The starting design was a 68-residue minibinder modelled against the beta subunit of a gammaproteobacterial electron transfer flavoprotein.

Target sequence: MKVLVSVKRAIDYNVRIQIKPDGSGVVENGVKHSMNPFDEIAVEQAMRWKEAGSADEVVAVTIGPEAAKEQLRSALAFGCDRAIHVKTDEPVQPLTAARVFEALAKKEEPKVFLMGKQAIDDDSNQTGQMTAALLEWPQATFASEIELDGETAKVTREIDAGLETLDIDLPGVITADLRLNEPRYLKLPDIMKAKKKPIEDTSLDDLGVERAAMLETVKTMAPPQRGGGIKVESVDELVSKLKEKGLL

Starting binder: SEAEDIVKLLKSNLRNGFETVATTKSRAIQEEILREVRATGDEALQRAVSASAEGGRYTIVLDPRLAH

Co-folded model of the target and the binder:
Amino acid sequence: MKVLVSVKRAIDYNVRIQIKPDGSGVVENGVKHSMNPFDEIAVEQAMRWKEAGSADEVVAVTIGPEAAKEQLRSALAFGCDRAIHVKTDEPVQPLTAARVFEALAKKEEPKVFLMGKQAIDDDSNQTGQMTAALLEWPQATFASEIELDGETAKVTREIDAGLETLDIDLPGVITADLRLNEPRYLKLPDIMKAKKKPIEDTSLDDLGVERAAMLETVKTMAPPQRGGGIKVESVDELVSKLKEKGLL
Amino acid sequence: SEAEDIVKLLKSNLRNGFETVATTKSRAIQEEILREVRATGDEALQRAVSASAEGGRYTIVLDPRLAH
């Protein structure tokens, strides 16, 4: 089967928090960027499927400026077969991103569109839900375990009440939680091989996608969870809280 | 259209039990979304979708709990 995996350029979670001399806030200058850690987990999962023989081709996609090609090269170094760069120099609203992903999915016809649960540097945790809605595909979000059966996926996720398992028909959209796996380290030979792998350049115009311009805000919220206090659900969230408190 | 895409999202979120909030400065877009919701003939969706306006902003809300 073919798998699409989305990757996003994000602020590196290893950024050290520094307090301004006047105590007014956090120094943000010189912040490094890397692949969104949720997306690294999605890429790793797709590679595990390819190594197991469950997936035949993994295509990495991103929406962003020229610099975002670095993240596509990282996905190719993980083992993705090819990449698609949807170039834009302007920020993309979640609905616009979902329209782009819809167009890519209709063109590529994957059985699984795998995404990170969210990005560490913005509040875009609903792009997967929107993409599935536009495609009229099943979705399974916040996956901590995924089992493929060629025609279906069995997805387990962690909720306040414990574990929940969903069965969805393929093709479908799945979003990855940090607990899904632990991404491999990239080796120099893999990075060198990735330089030779193809990246297709395209644009919103080439895909026939119009920016969502008339809406200010579109938010999708999961159902209220019983006992839903704030919990640290990811390495990124933990790192952000520690940075806020000055412990890193 | 943006209105058609939002109605697809509302239908999907109703099925999945997700709340949805969409805001716009365009009364015409809010009205188009409501018109498309009515055109679906889906009574559960129509019960779950509400609209408001305040301070020049027009809001659409989906509350799946209201579908019954």

The binder's first helix lay against the target's Arg99, Met130, Ala133 and Leu134, and its first strand paired with the target strand running from Glu216 to Met221. Both helices touched the target loop around Met214. Every residue named below with a number above 68 belongs to the target, and the rest to the binder. All structures and changes in binding came from computational prediction, with nothing measured at the bench.

Round 1, Val21Ile/Thr23Lys/Ala28Glu, was computed to be strongly unfavorable. Val21 and Thr23 had paired backbone to backbone with the target's Lys219, Glu216 and Thr217, while Ala28 had no stable contact. The variant could not be placed reliably on the target, so no single mutation could be blamed. The starting design remained the incumbent, the best design so far.

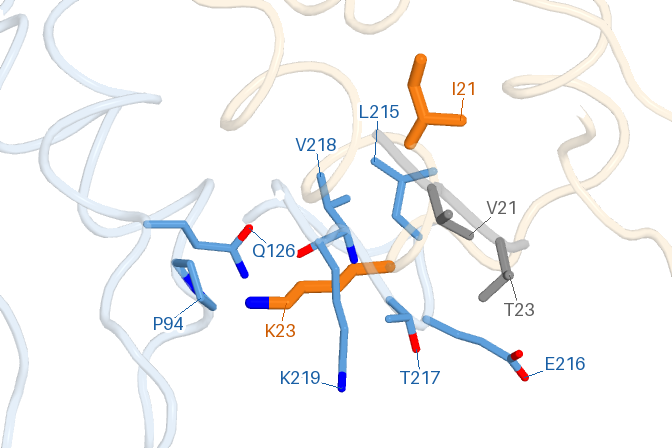
Thr23Lys and Val21Ile overlaid on the earlier pose near target Glu216 to Lys219, with old side chains gray, new ones orange and target residues blue. In every panel, a dashed line is a polar contact in that particular model; only those that persist from model to model count as bonds in the text.

In round 2, Glu2Phe was computed to be unfavorable and was dropped. Glu2 had rested against the target's Ala212, Ala213 and Met214, hydrogen bonding to the backbone of the last two. A carboxylate can accept bonds from exposed backbone amides and a phenyl ring cannot take its place, which may explain why the predicted pose became uncertain.

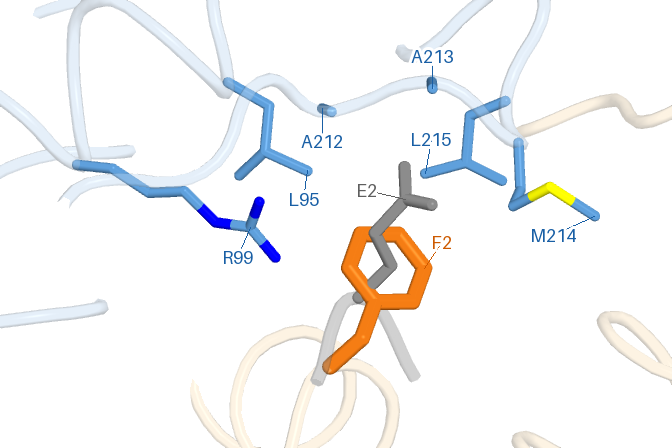
Glu2Phe overlaid on the earlier pose, beside target Arg99 and Ala212 to Leu215.

Thr23Arg, in round 3, was computed to be neutral, and the incumbent stayed. Arginine gave up threonine's extra hydrogen bond to the backbone of Thr217 but kept the strand pairing with Glu216 and Thr217. The main chain seemed to do most of the work here.

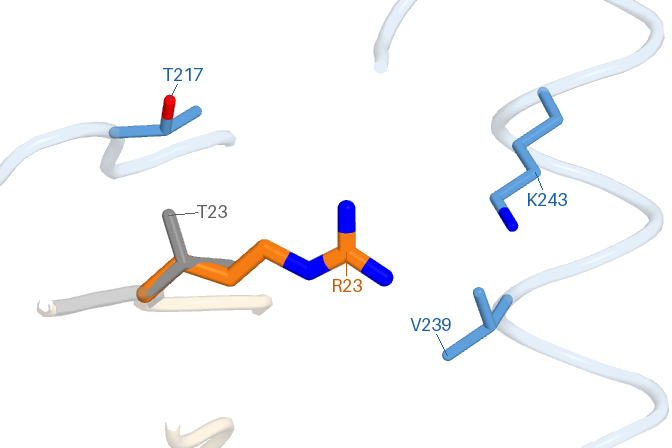
Thr23Arg near target Thr217, Val239 and Lys243, with the old binder overlaid on the new pose.

Round 4 tried Glu2Lys/Leu9Gln, which was computed to be very unfavorable and was discarded. No dependable pose emerged. Lysine reversed the charge that had faced the target loop's backbone, and glutamine put a polar group where Leu9 had met the nonpolar Met130. Either could have been responsible.

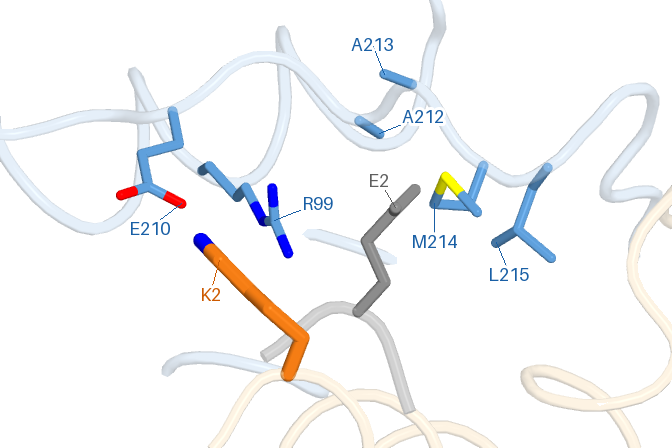
Glu2Lys overlaid on the earlier pose, near target Arg99, Glu210 and Ala212 to Leu215.

Glu19Tyr/Ser50Gln followed in round 5 and was computed to be favorable, becoming the incumbent. Glu19 had leaned on the target's Met221. Tyr19 kept the backbone bond to that residue and reached Pro224 and Leu238, a nonpolar surface plausibly better suited to a ring than to a charge. Gln50 met Val235, where serine had made no lasting contact. Elsewhere, Val21 gained Leu248, Ala22 and Ile33 gained Leu215, and Ile6 lost Val218.

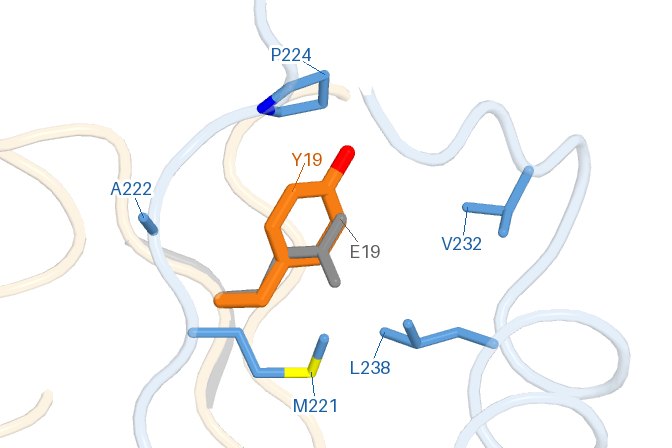
Glu19Tyr among target Met221, Pro224 and Leu238, with the old binder overlaid on the new pose.

Round 6 made the reversion Tyr19Glu, computed to be unfavorable. Glutamate fell back onto Met221 and left Pro224 and Leu238, while Ala22 and Ile33 lost Leu215. Because Gln50 was still present, this isolated a predicted benefit of tyrosine, which was kept.

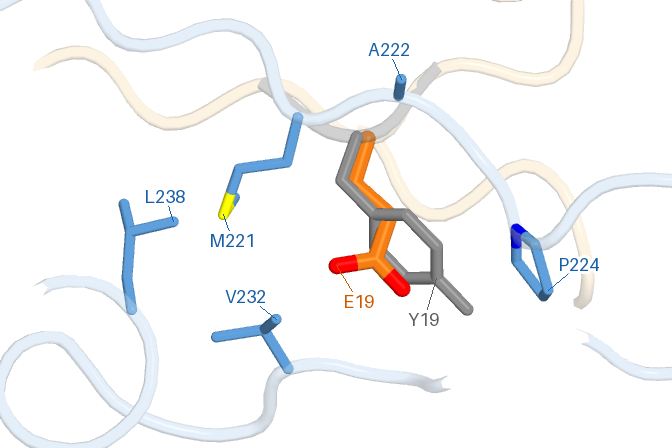
Tyr19Glu beside target Met221, Pro224 and Leu238.

For round 7, the mutation Ser26Asp was computed to be favorable and was carried forward. Neither side chain at this binder loop position held a contact with the target. Thr23 gained a hydrogen bond to Thr217 and Ile33 lost Leu215, but these shifts did not clearly account for the result. Aspartate often stabilizes the start of a helix, so an indirect effect on the binder's second helix was possible.

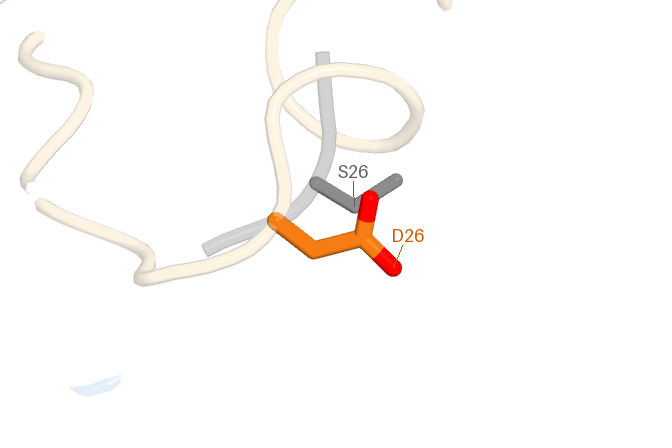
Ser26Asp, with no target residue near enough to be drawn.

Leu9Phe/Glu54Lys/Arg57Glu, the set in round 8, was computed to be favorable and gave a new incumbent. Leu9 had touched Met130, whereas the larger Phe9 spread across Gln126, Gln129, Met130 and Ala133 of the target helix. Lys54 only grazed Asp236, but it removed the like-charge pairing Glu54 had made there. Ser12 also gained a hydrogen bond to Gln139. Against this, the salt bridges from Arg57 and Lys25 to Glu216 disappeared. Fuller packing and reduced repulsion were both plausible causes, and the round could not separate them.

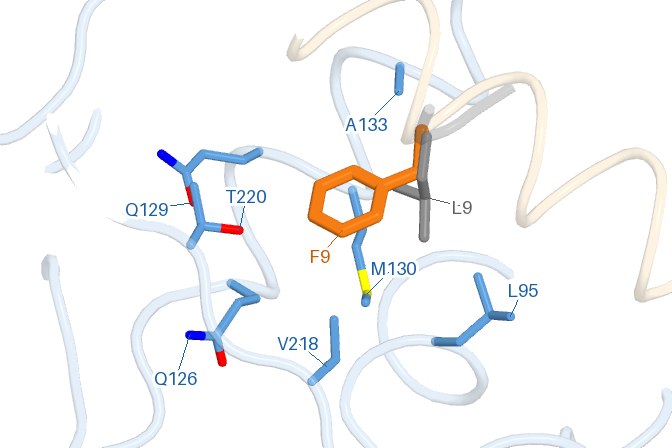
Leu9Phe among target Gln126, Gln129, Met130, Ala133, Val218 and Thr220.

In round 9, Ser12Val/Phe18Val was computed to be unfavorable by a wide margin and was rejected. Ser12 had sat against Ala133 and bonded to Gln139, while valine, lacking a hydroxyl, touched Gln129 instead. Shrinking Phe18 preserved contact with Thr220 but lost Ala222. Phe9 also slipped off Gln126, so the pair may have loosened this whole patch.

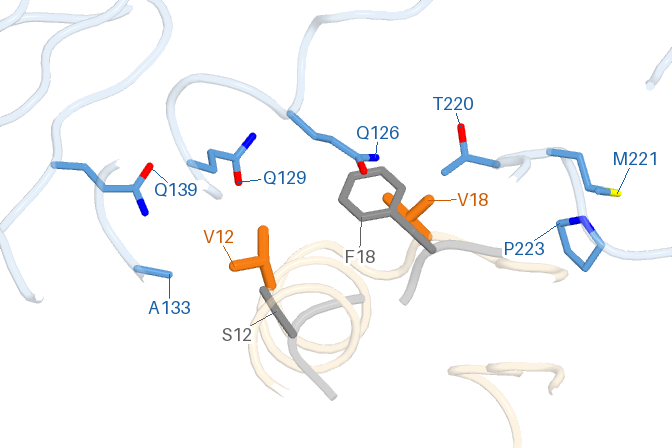
Phe18Val and Ser12Val near target Gln129, Ala133, Gln139 and Thr220.

Round 10 combined Glu2Asp/Ser12Asn/Asn13Arg and was computed to be highly unfavorable, leaving the incumbent in place. The variant had no trustworthy pose. Glu2 had by then been touching Leu95 and Arg99 as well as the target loop, and aspartate, with the same charge, may have been too short to span the site. The bonds from Ser12 to Gln139 and Asn13 to Thr220 were also at stake, so that reading stayed tentative.

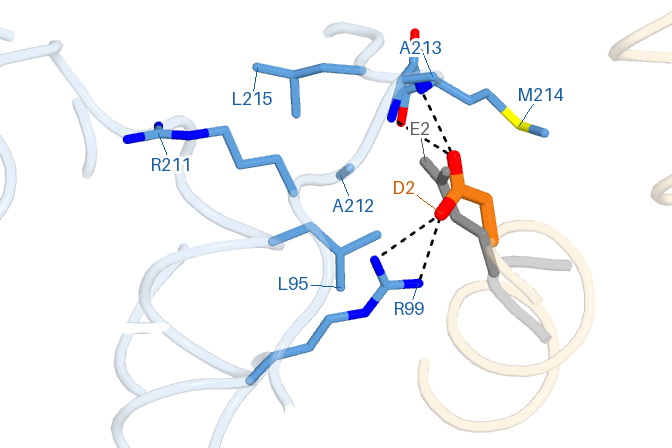
Glu2Asp beside target Leu95, Arg99 and Arg211 to Leu215.

Asp5Tyr/Thr23Arg was round 11, computed to be markedly unfavorable and not retained. Tyr5 still touched Leu95 and Leu134 and lay against Arg99, but could not replace aspartate's salt bridge to it. Arg23 kept the strand pairing, lost threonine's additional bonds to Thr217 and came near the positive Lys243. Its neutral showing in round 3 cast suspicion on the lost salt bridge, although the binder had changed since then and the charge repulsion was new.

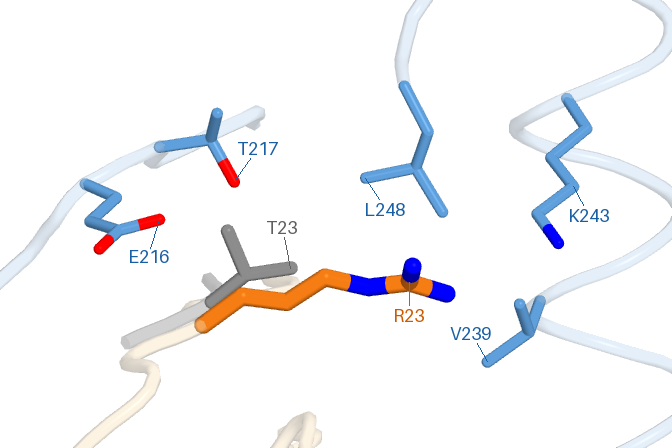
Thr23Arg near target Glu216, Thr217, Val239 and Lys243.

Round 12, Val61Thr, was computed to make little difference and was not adopted. Valine had packed against the target's Val235 and Leu238, and the similarly shaped but more polar threonine kept neither contact. Meanwhile Phe9 gained Val218 and Thr220, and Phe18 lost Thr220. The packing at position 61 appeared dispensable in this design.

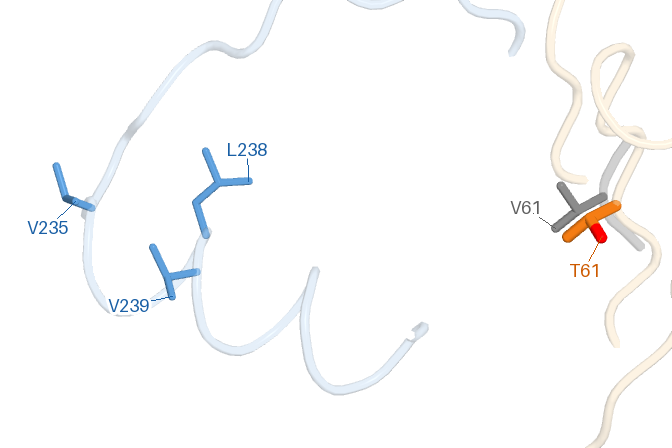
Val61Thr beside target Val235, Leu238 and Val239.

In round 13, Ser1Thr/Ile29Phe was computed to be sharply unfavorable and was set aside. Position 1 only brushed Arg99 with either side chain. Phe29 added Leu215 to isoleucine's contact with Met214, yet Glu2 lost its packing on Arg99 and Ala213, and Ala3 lost Met214. The bulkier ring may have pushed the target loop away from the first helix, though neither mutation was tested alone.

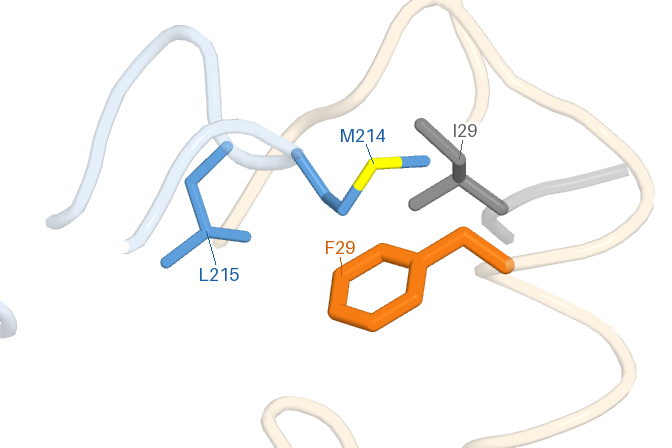
Ile29Phe against target Met214 and Leu215.

Round 14 introduced Asn13Ser/Tyr19Met, which was computed to be favorable and took over as incumbent. Ser13 gave up asparagine's hydrogen bond to Thr220, and Phe9 and Thr20 now packed against that residue as Phe18 left it. Met19 retained the backbone bond to Met221 and the contacts with Met221, Pro223 and Pro224, and added Leu238, which tyrosine had by then stopped touching. A flexible nonpolar chain may have fitted this surface better than a rigid ring, but the credit could not be divided.

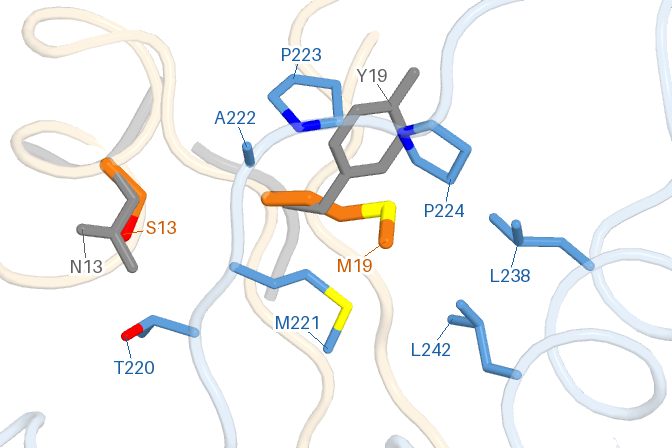
Tyr19Met and Asn13Ser near target Thr220 to Pro224 and Leu238.

Glu2Lys/Ile29Leu/Ile33His, in round 15, was computed to be strongly unfavorable and did not displace the incumbent. Its placement on the target was unresolved. All three original residues had bordered Met214, with Glu2 bonding to its backbone, Ile29 packing against it and Ile33 only skimming it. The result was consistent with the earlier replacements of Glu2, without isolating that position.

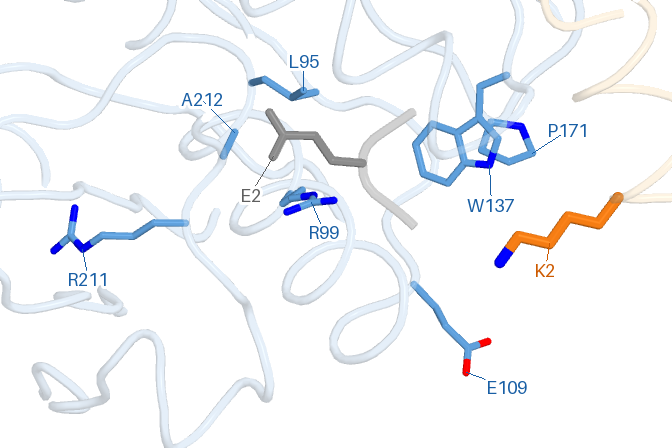
Glu2Lys overlaid on the earlier pose, near target Leu95, Arg99, Arg211 and Ala212.

The best design overall came from round 14. It carried Leu9Phe/Asn13Ser/Glu19Met/Ser26Asp/Ser50Gln/Glu54Lys/Arg57Glu, and was computed to be far more favorable than the start, with a confidently predicted interface. In that model, Glu57 also formed a salt bridge with the target's Lys243.

Final binder: SEAEDIVKFLKSSLRNGFMTVATTKDRAIQEEILREVRATGDEALQRAVQASAKGGEYTIVLDPRLAH

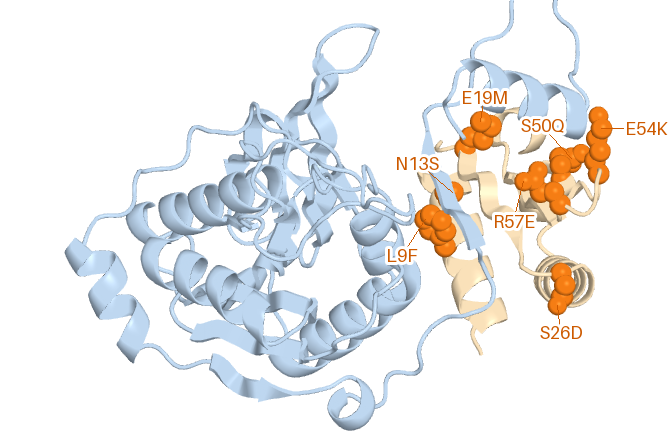
The whole final complex, with the target pale blue, the binder pale orange and side chains that differ from the start as orange spheres.

The predictions favored a binder that paired its strand with the target's Glu216 to Met221 through positions 19, 21 and 23, and held the loop at Ala213 and Met214 with a glutamate at position 2. Every replacement of Glu2 fared worse, though only phenylalanine was tried alone. At position 19 they favored a large uncharged side chain, tyrosine or methionine, reaching toward Pro224 and Leu238. Asp26 helped without touching the target.

Evidence from combined mutations further supported phenylalanine at 9 over Met130 and Ala133, aspartate at 5 facing Arg99, serine at 12 facing Gln139, and retaining Phe18 and Ile29. The modelled binding tolerated losing the salt bridges to Glu216, the Asn13 hydrogen bond and the Val61 packing. The predictions argued against a charge at 19 and, less directly, against extra bulk beside Met214 or like charges near Asp236 and Lys243.